# Designing a minibinder for a Kangiella acetyltransferase

The target is a GCN5-related N-acetyltransferase from Kangiella.

Target sequence: MVIGENSITSFESNQFCMRLITESDQSFYISLFTDSETMHHIGDPLNQSEAVKRFKKELTSSNQNPSKNMLWIITTEAEDKKMGLIGISQRSIFNGNWELGVILAKQAVDKGIAKEAIKSLTRKLLGKLKIDELYGRIKHKNYVSISMVKSLGFENYKNDEDYGYWVYKKKNWG

Starting binder: MSKVKRFFKREFGSTRPFEEAVDDFLDYLEERGIELDYEELLRLIDELGPEAFELMKKYIESQGDDIEYLEEIYEKIKEFRR

The two are predicted to dock like this:
């Protein structure tokens, strides 16, 4: 049975709001994915045409019900200042489980924003969706992200040449 | 690392674009009655070789717009299994 409540449109923390992306977020999205410093631990930056196409795909999938990909913009409470993106996507590499991703604007890094957003997301997921685990891949030299996910209770379960692979089980949420 | 993963890591700086494209292709195949997991599809693409790698690369470069590249790989899979 498909229930029309397969999405989370918004959630909050003390300082930030997370809401599903809309068309108004296109320029911000492009600014993140085309910036080499921002993409440093993620992959090659996109050119503008590629970023526009990717944004449109993300926007469409995030607004589907049910969706295999949900992407939220992280804003200040006033919603005037866009800080980054947090999202979850079902991945075949994770046997259909959900992969968590966070990307922050460079002025927003190292301020605890990713940790706060992830905690808010998992609190909202409790009792809302049938998601019991969140997965992540972190490049080995991304020491800040590794430290942050360890502090949240993610468990490293596999490593390859490029990445450590982490799981955040529901028992560790909160 | 498999040949296909090495190819895509070299082309895009990581295996992430390929893995996302595999997700798309698995959905494409499922709609056509073929149910595979990640590793099974990876193995098939690796066996098909460089032509399939190039088709998948073009699909990725289109950001998923050009579905005909997946269609060409699908036809190769059907010929391969004949």
């Amino acid at each position: 049975m498909v229930i029309g409540e397969n999405s989370i449109t918004s959630f909050e923390s003390n300082q930030f709001c997370m809401r599903l992306i809309t068309e108004s977020d296109q320029s911000f999205y492009i600014s993140l994915f085309t910036d080499s410093e921002t993409m440093h631990h993620i992959g090659d930056p996109l050119n503008q045409s590629e970023a526009v196409k990717r944004f449109k795909k993300e926007l469409t999938s995030s607004n589907q019900n049910p969706s295999k990909n949900m992407l939220w913009i992280i804003t200040t409470e006033a919603e005037d200042k866009k800080m980054g993106l947090i999202g979850i996507s079902q991945r075949s590499i994770f046997n259909g489980n959900w992969e968590l991703g966070v990307i922050l604007a460079k002025q927003a890094v190292d301020k605890g924003i990713a940790k706060e957003a992830i905690k808010s997301l998992t609190r909202k997921l409790l009792g809302k969706l049938k998601i019991d685990e969140l997965y992540g891949r972190i490049k080995h030299k991304n020491y800040v992200s590794i430290s942050m996910v360890k502090s949240l209770g993610f468990e490293n379960y596999k490593n390859d040449e490029d990445y450590g692979y982490w799981v955040y089980k529901k028992k560790n949420w909160g | 690392m498999s040949k296909v993963k090495r190819f895509f890591k070299r082309e895009f700086g990581s295996t992430r674009p390929f893995e996302e494209a595999v997700d798309d292709f698995l959905d494409y195949l499922e709609e056509r009655g073929i149910e595979l997991d990640y590793e099974e599809l990876l193995r098939l693409i690796d066996e098909l070789g460089p032509e399939a790698f190039e088709l998948m690369k073009k699909y990725i470069e289109s950001q998923g717009d050009d579905i005909e590249y997946l269609e060409e790989i699908y036809e190769k899979i059907k010929e391969f299994r004949r």

All structures and binding effects here are model predictions, and experiments might show otherwise.

Step 1. The substitutions R16Y/E19H altered helix 2 of the starting binder, the initial baseline. R16 formed a salt bridge with target E99 and lay against R137, hydrogen bonding to its backbone; E19 touched target I93 and paired with R137. The variant was predicted to bind far more weakly. Y16 kept the backbone bond and reached target Y163, and H19 hydrogen bonded to R137, but both salt bridges disappeared, a plausible cost.

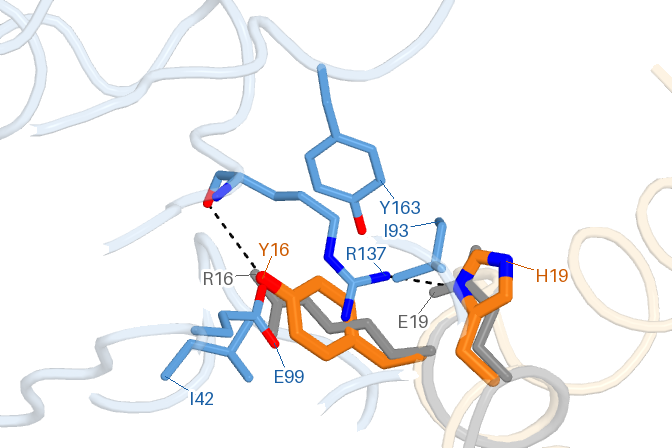
R16Y/E19H near target E99, R137 and Y163, with old side chains gray, new ones orange and target residues blue. Only one of the repeated predictions is pictured each time, with dashes for its possible hydrogen bonds; the text follows the consensus of the predictions, so the two can differ.

Step 2. F12Y/L26K changed F12 in helix 1, which grazed target D44, and L26 in helix 2, which grazed target S92. The pair underperformed in silico. Y12 made a backbone hydrogen bond with D44, while K26 stayed marginal. The contacts do not explain the loss.

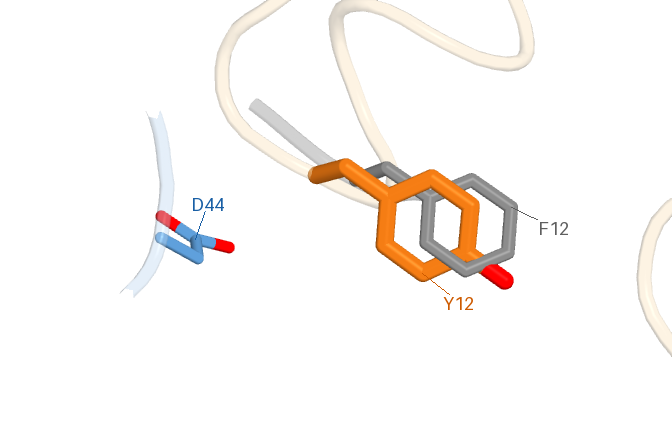
F12Y beside target D44.

Step 3. F12Y/D65E combined the same tyrosine with a longer acid at loop residue D65, which brushed target K53. A large predicted loss followed. Both new residues remained peripheral, but binder E20 lost its salt bridge to target R91 and binder Q63 left target E50, suggesting an indirect disturbance.

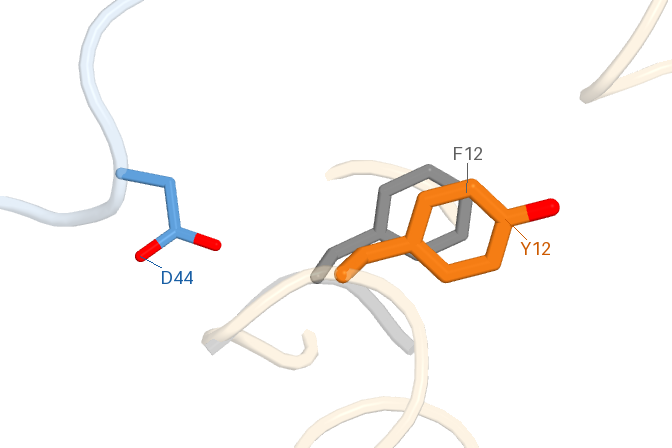
F12Y with target D44.

Step 4. K9N/F12M replaced F12, at the edge of target D44, and K9 in helix 1, which formed salt bridges with target E161 and D162. This was predicted to impair binding. N9 hydrogen bonded to D162, M12 hardly reached D44, and binder S14 gained a bond to target Y163. Weaker charge pairing or removal of the phenyl ring could have been responsible.

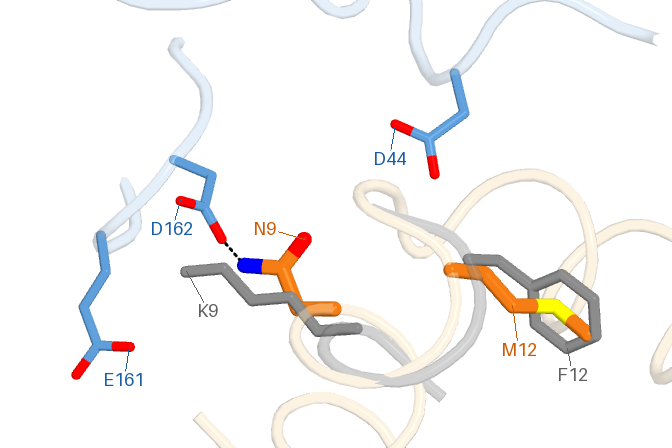
K9N/F12M with target D44, E161 and D162.

Step 5. In D27K/Y38A, the original D27 in helix 2 paired with target K68, and Y38 in helix 3 rested against target S92 and I93. The change was predicted to be severely damaging. The binder could no longer be placed reliably. Lysine facing lysine would repel, and alanine cannot cover the surface that tyrosine does, so either might have contributed.

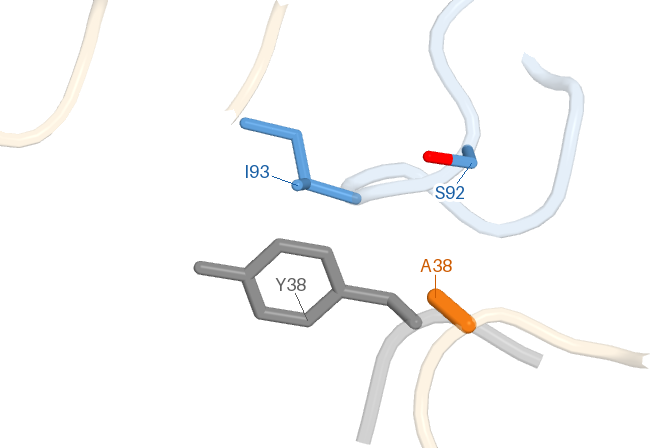
Y38A beside target S92 and I93.

Step 6. E19S/E20Q neutralized neighboring acids in helix 2. E19 contacted target I93 and R137, and E20 formed salt bridges with target R54 and R91. The variant outperformed the baseline in silico and replaced it. S19 hydrogen bonded to R137, and Q20 lay along R91. Elsewhere, binder M1 met target E161 and the backbones of F12 and G13 bonded to target D44, although the binder's K9 lost E161 and its D24 lost target K57. A small adjustment in seating may have outweighed the missing salt bridges, but neither substitution was tested alone.

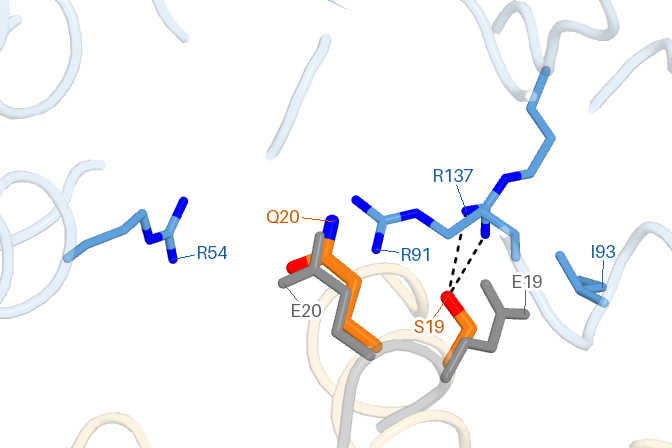
E19S/E20Q among target R54, R91, I93 and R137.

Step 7. E61D/S62Q altered helix 4, where E61 skimmed target E50 and S62 skimmed target K53. Against the new baseline, binding was predicted to be much weaker. No dependable binding arrangement emerged. Such faint contacts explain little, though aspartate's lower helix propensity might have mattered.

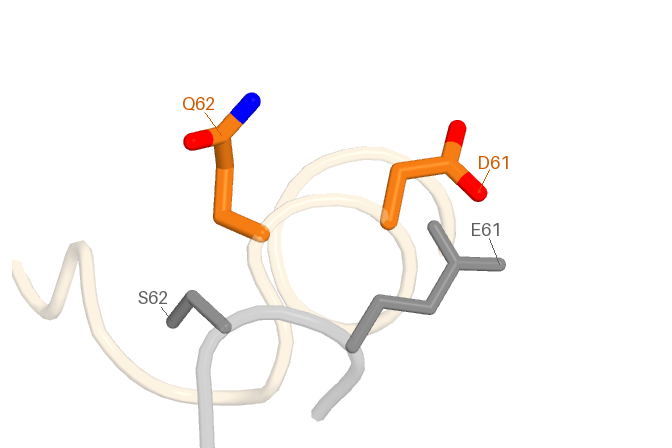
E61D/S62Q, with no target residue near enough to draw.

Step 8. R16Y/Q63I changed R16, the partner of target E99 and R137, and loop residue Q63, which leaned on target E50 and K53. The result was a predicted loss. I63 added contact with target R54, and binder D65 paired with K53. However, Y16 lacked the E99 salt bridge, as in step 1, and binder G13 lost its bond to D44. The extra contacts apparently could not compensate.

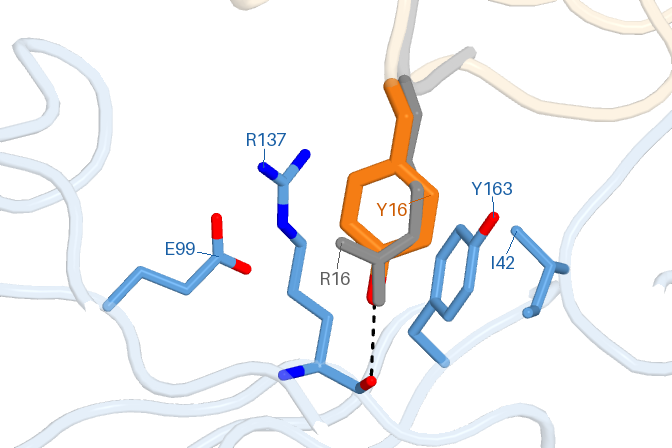
R16Y near target E99, R137 and Y163.

Step 9. R16Q/G64S paired another replacement of the arginine bridging to target E99 with a change at loop residue G64, which brushed target K57. It underperformed badly in silico. The binder's position became uncertain. Glutamine, like tyrosine, cannot supply a positive charge to E99, although restricting the glycine's backbone could also have hurt.

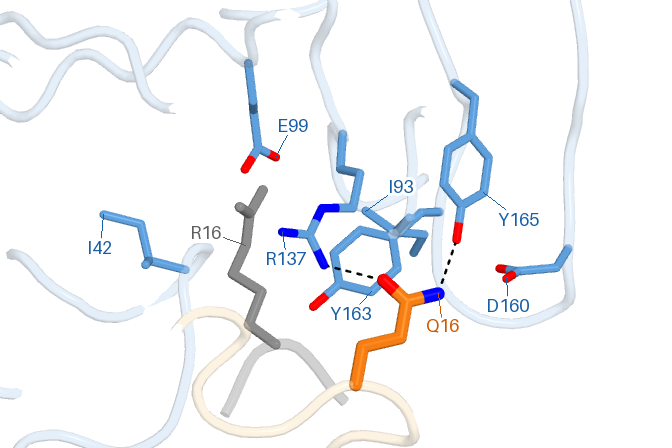
R16Q with surrounding target residues, including E99, R137 and Y163.

Step 10. Q20F/G64E replaced Q20, lying along target R91, and G64, at the fringe of target K57. The pair was predicted to impair binding greatly, and the model found no convincing complex. Phenylalanine can stack on arginine and glutamate can pair with lysine, so the contacts offer no clear cause. As in step 9, the loop may have needed glycine's flexibility.

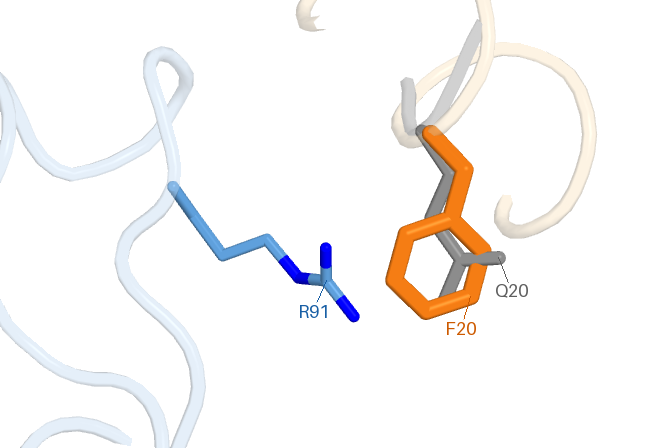
Q20F beside target R91, with the variant overlaid on the earlier design's pose.

Step 11. F12Y/Q63T involved F12, now bonded through its backbone to target D44, and Q63, resting on target E50 and K53. The predicted loss was large, with no trustworthy placement. Threonine may have been a poor fit for the loop, but every variant containing F12Y had also underperformed.

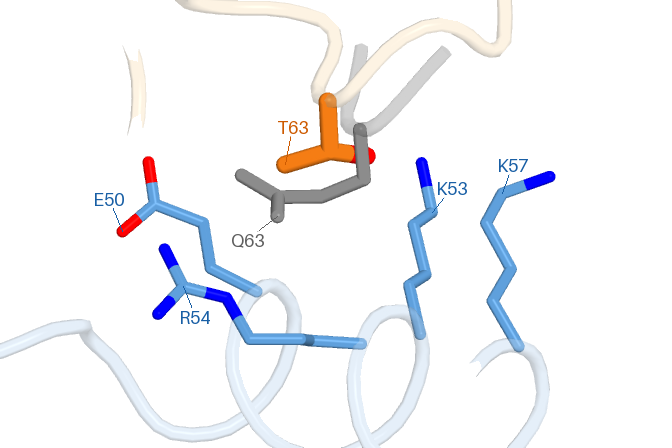
Q63T near target E50, K53, R54 and K57, overlaid on the earlier design's pose.

Step 12. S62T/Q63N made conservative changes at the end of helix 4, where S62 grazed target K53 and Q63 touched E50 and K53. The variant was predicted to bind more weakly. T62 made no consistent contact. N63 kept K53, touched target K57 and made a backbone hydrogen bond with it, but left E50, perhaps because of its shorter reach. A new backbone bond between binder M1 and target E161 did not rescue the design.

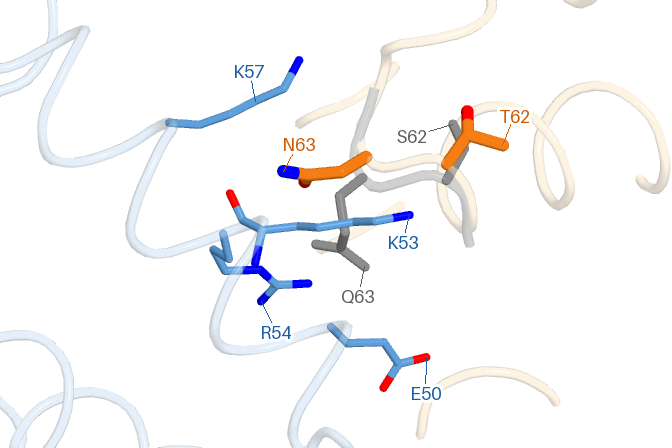
S62T/Q63N with target E50, K53, R54 and K57.

Step 13. S14N/Q20H changed loop residue S14, hydrogen bonded to the backbone of target I42, and Q20, against target R91. This was predicted to be highly damaging. With no reliable structure to inspect, the cause remained open; asparagine may have been too large for serine's close approach to the target backbone.

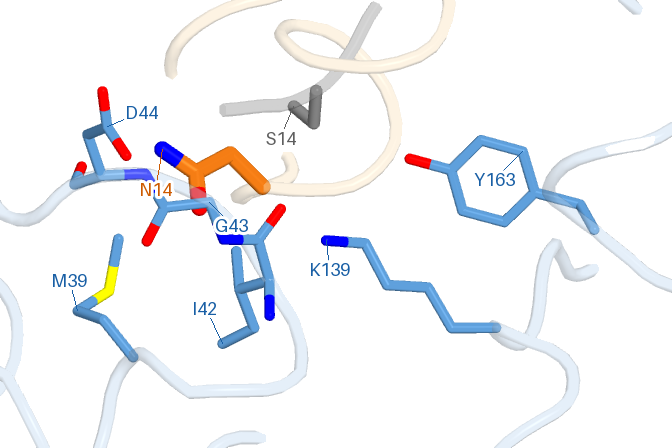
S14N near target I42, G43 and D44, overlaid on the earlier design's pose.

Step 14. L26G/Q63W removed the leucine skirting target S92 and enlarged the residue against target E50 and K53. The variant fell far below the baseline in silico and had no well-defined binding mode. Glycine could have destabilized helix 2, while tryptophan could have crowded the target surface.

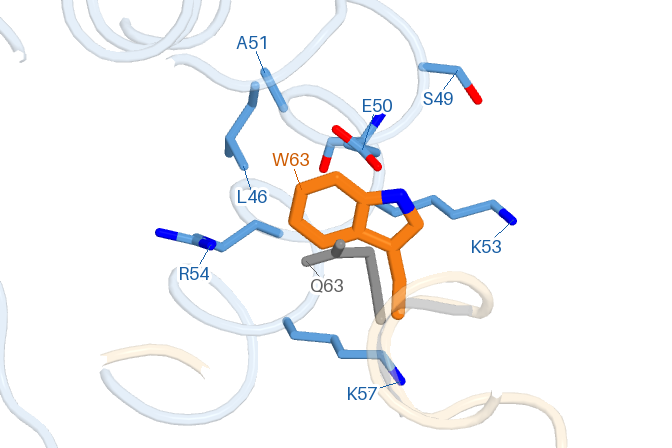
Q63W near target E50, K53, R54 and K57, overlaid on the earlier design's pose.

Step 15. K9R/E61D preserved the charges of K9, paired with target D162, and E61, just touching target E50. Binding was predicted to be sharply impaired, and the binder's placement was unresolved. E61D also appeared in step 7, making it a suspect, though neither step isolated it.

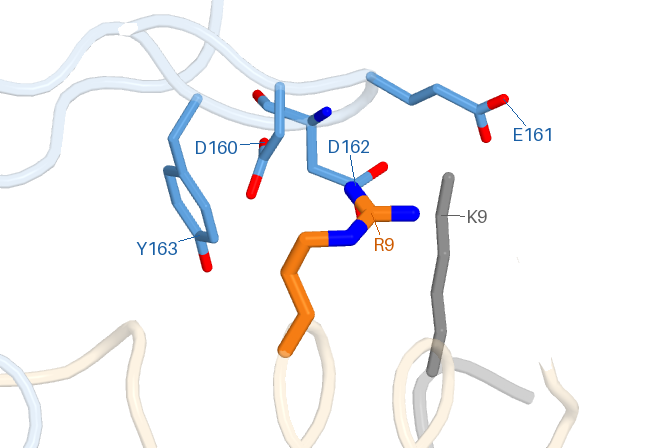
K9R near target D160, E161 and D162, overlaid on the earlier design's pose.

Step 16. Q20A/L26M altered helix 2 at Q20, lying on target R91, and L26, only brushing target S92. A predicted loss resulted. M26 made fuller contact with S92, but A20 scarcely reached R91. Covering the arginine may have mattered more than the added contact.

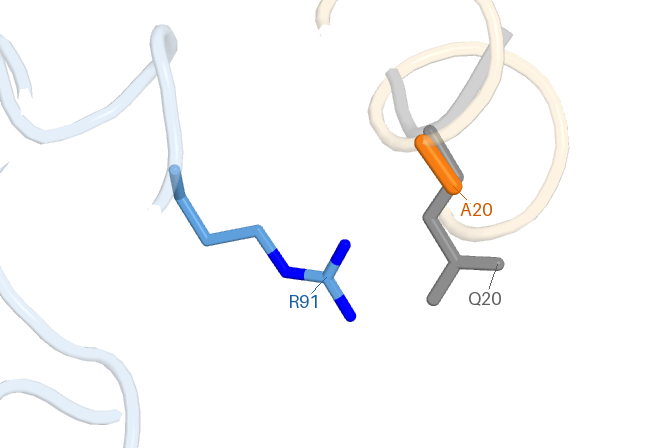
Q20A beside target R91.

Step 17. K9N/Q20Y replaced K9, which touched and paired with target D162, and Q20, the neighbor of target R91. The pair was predicted to improve binding and became the baseline. N9 hydrogen bonded to D162, while Y20 lay against R91. A tyrosine ring offers arginine a broad surface and a possible cation–π interaction. Yet phenylalanine and histidine here had accompanied large losses, so either their partner substitutions were harmful or tyrosine's particular shape and hydroxyl mattered. K9N had likewise appeared in a predicted loss in step 4, so credit belongs to the pair.

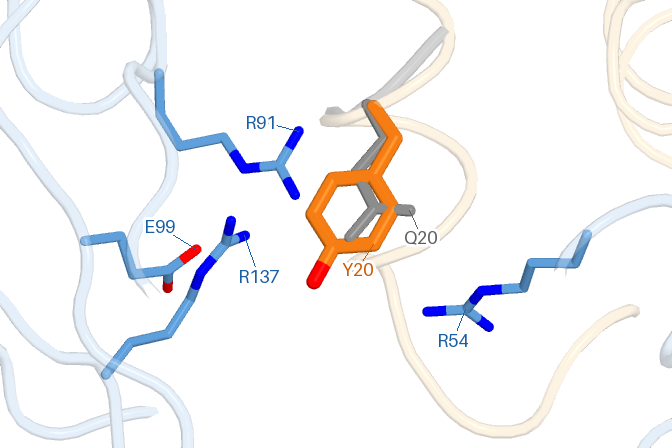
Q20Y near target R54, R91, E99 and R137.

Step 18. F12L/G13L changed the end of helix 1 and the following loop. The F12 backbone bonded to target D44, and that of G13 to D44 and K139. The variant was predicted to bind much more weakly. Neither leucine held a lasting contact, the binder shifted, and N9 lost D162, although Q63 gained a backbone bond with target K57. Glycine may have permitted a turn that leucine could not adopt.

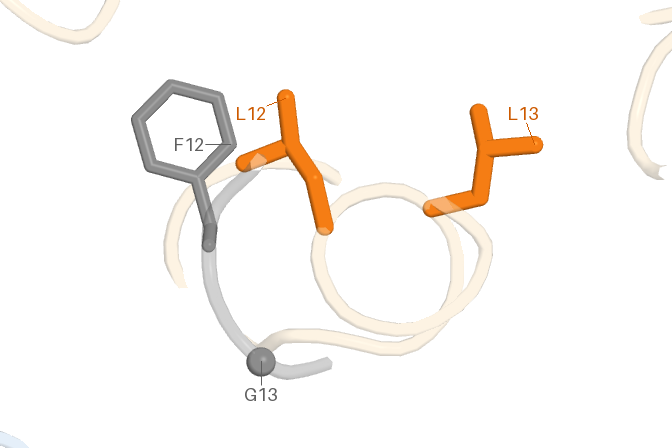
F12L/G13L, with the old binder overlaid on the new pose and no target residue near enough to draw.

The best design came from step 17. It carried K9N/E19S/E20Y relative to the starting binder, which it far outperformed in silico, and its interface was predicted with confidence.

Final binder: MSKVKRFFNREFGSTRPFSYAVDDFLDYLEERGIELDYEELLRLIDELGPEAFELMKKYIESQGDDIEYLEEIYEKIKEFRR

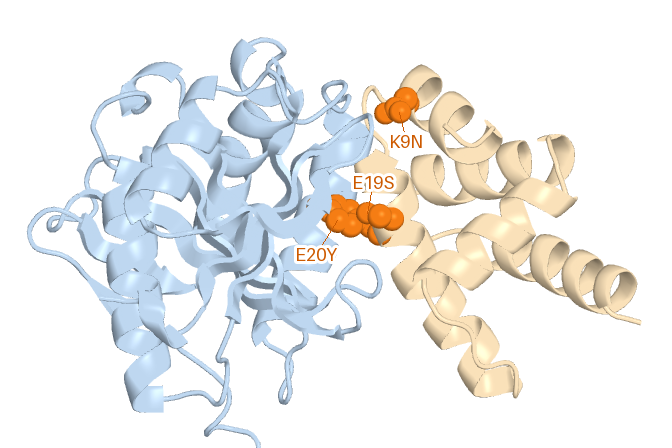
The final complex, with the target pale blue, the binder pale orange and side chains that differ from the start as orange spheres.

The predictions favor an interface centered on binder helix 2: arginine at 16 for target E99 and R137, a small polar serine at 19 for R137, and tyrosine at 20 against R91. Binder D23, never varied, paired with R91 and hydrogen bonded to target S92. An acid at 27 suited target K68, and tyrosine at 38 covered S92 and I93.

On one flank, the favored design used asparagine at 9 for target D162, lysine at 5 for D160, and the F12–G13–S14 segment for close hydrogen bonds to target I42, D44 and K139. On the other, binder Q63 rested on target E50 and K53, while D65 paired with K53 and K57.

The predictions argue against removing the charge at binder position 16, shrinking 20 or 38 to alanine, reversing the charge at 27, or disturbing positions 12–14 and 61–65. Because every substitution came with a partner, these assignments remain inferences. Both predicted gains gave up salt bridges, so this target appears to favor well-fitted neutral side chains at 9, 19 and 20 over pairing every available charge.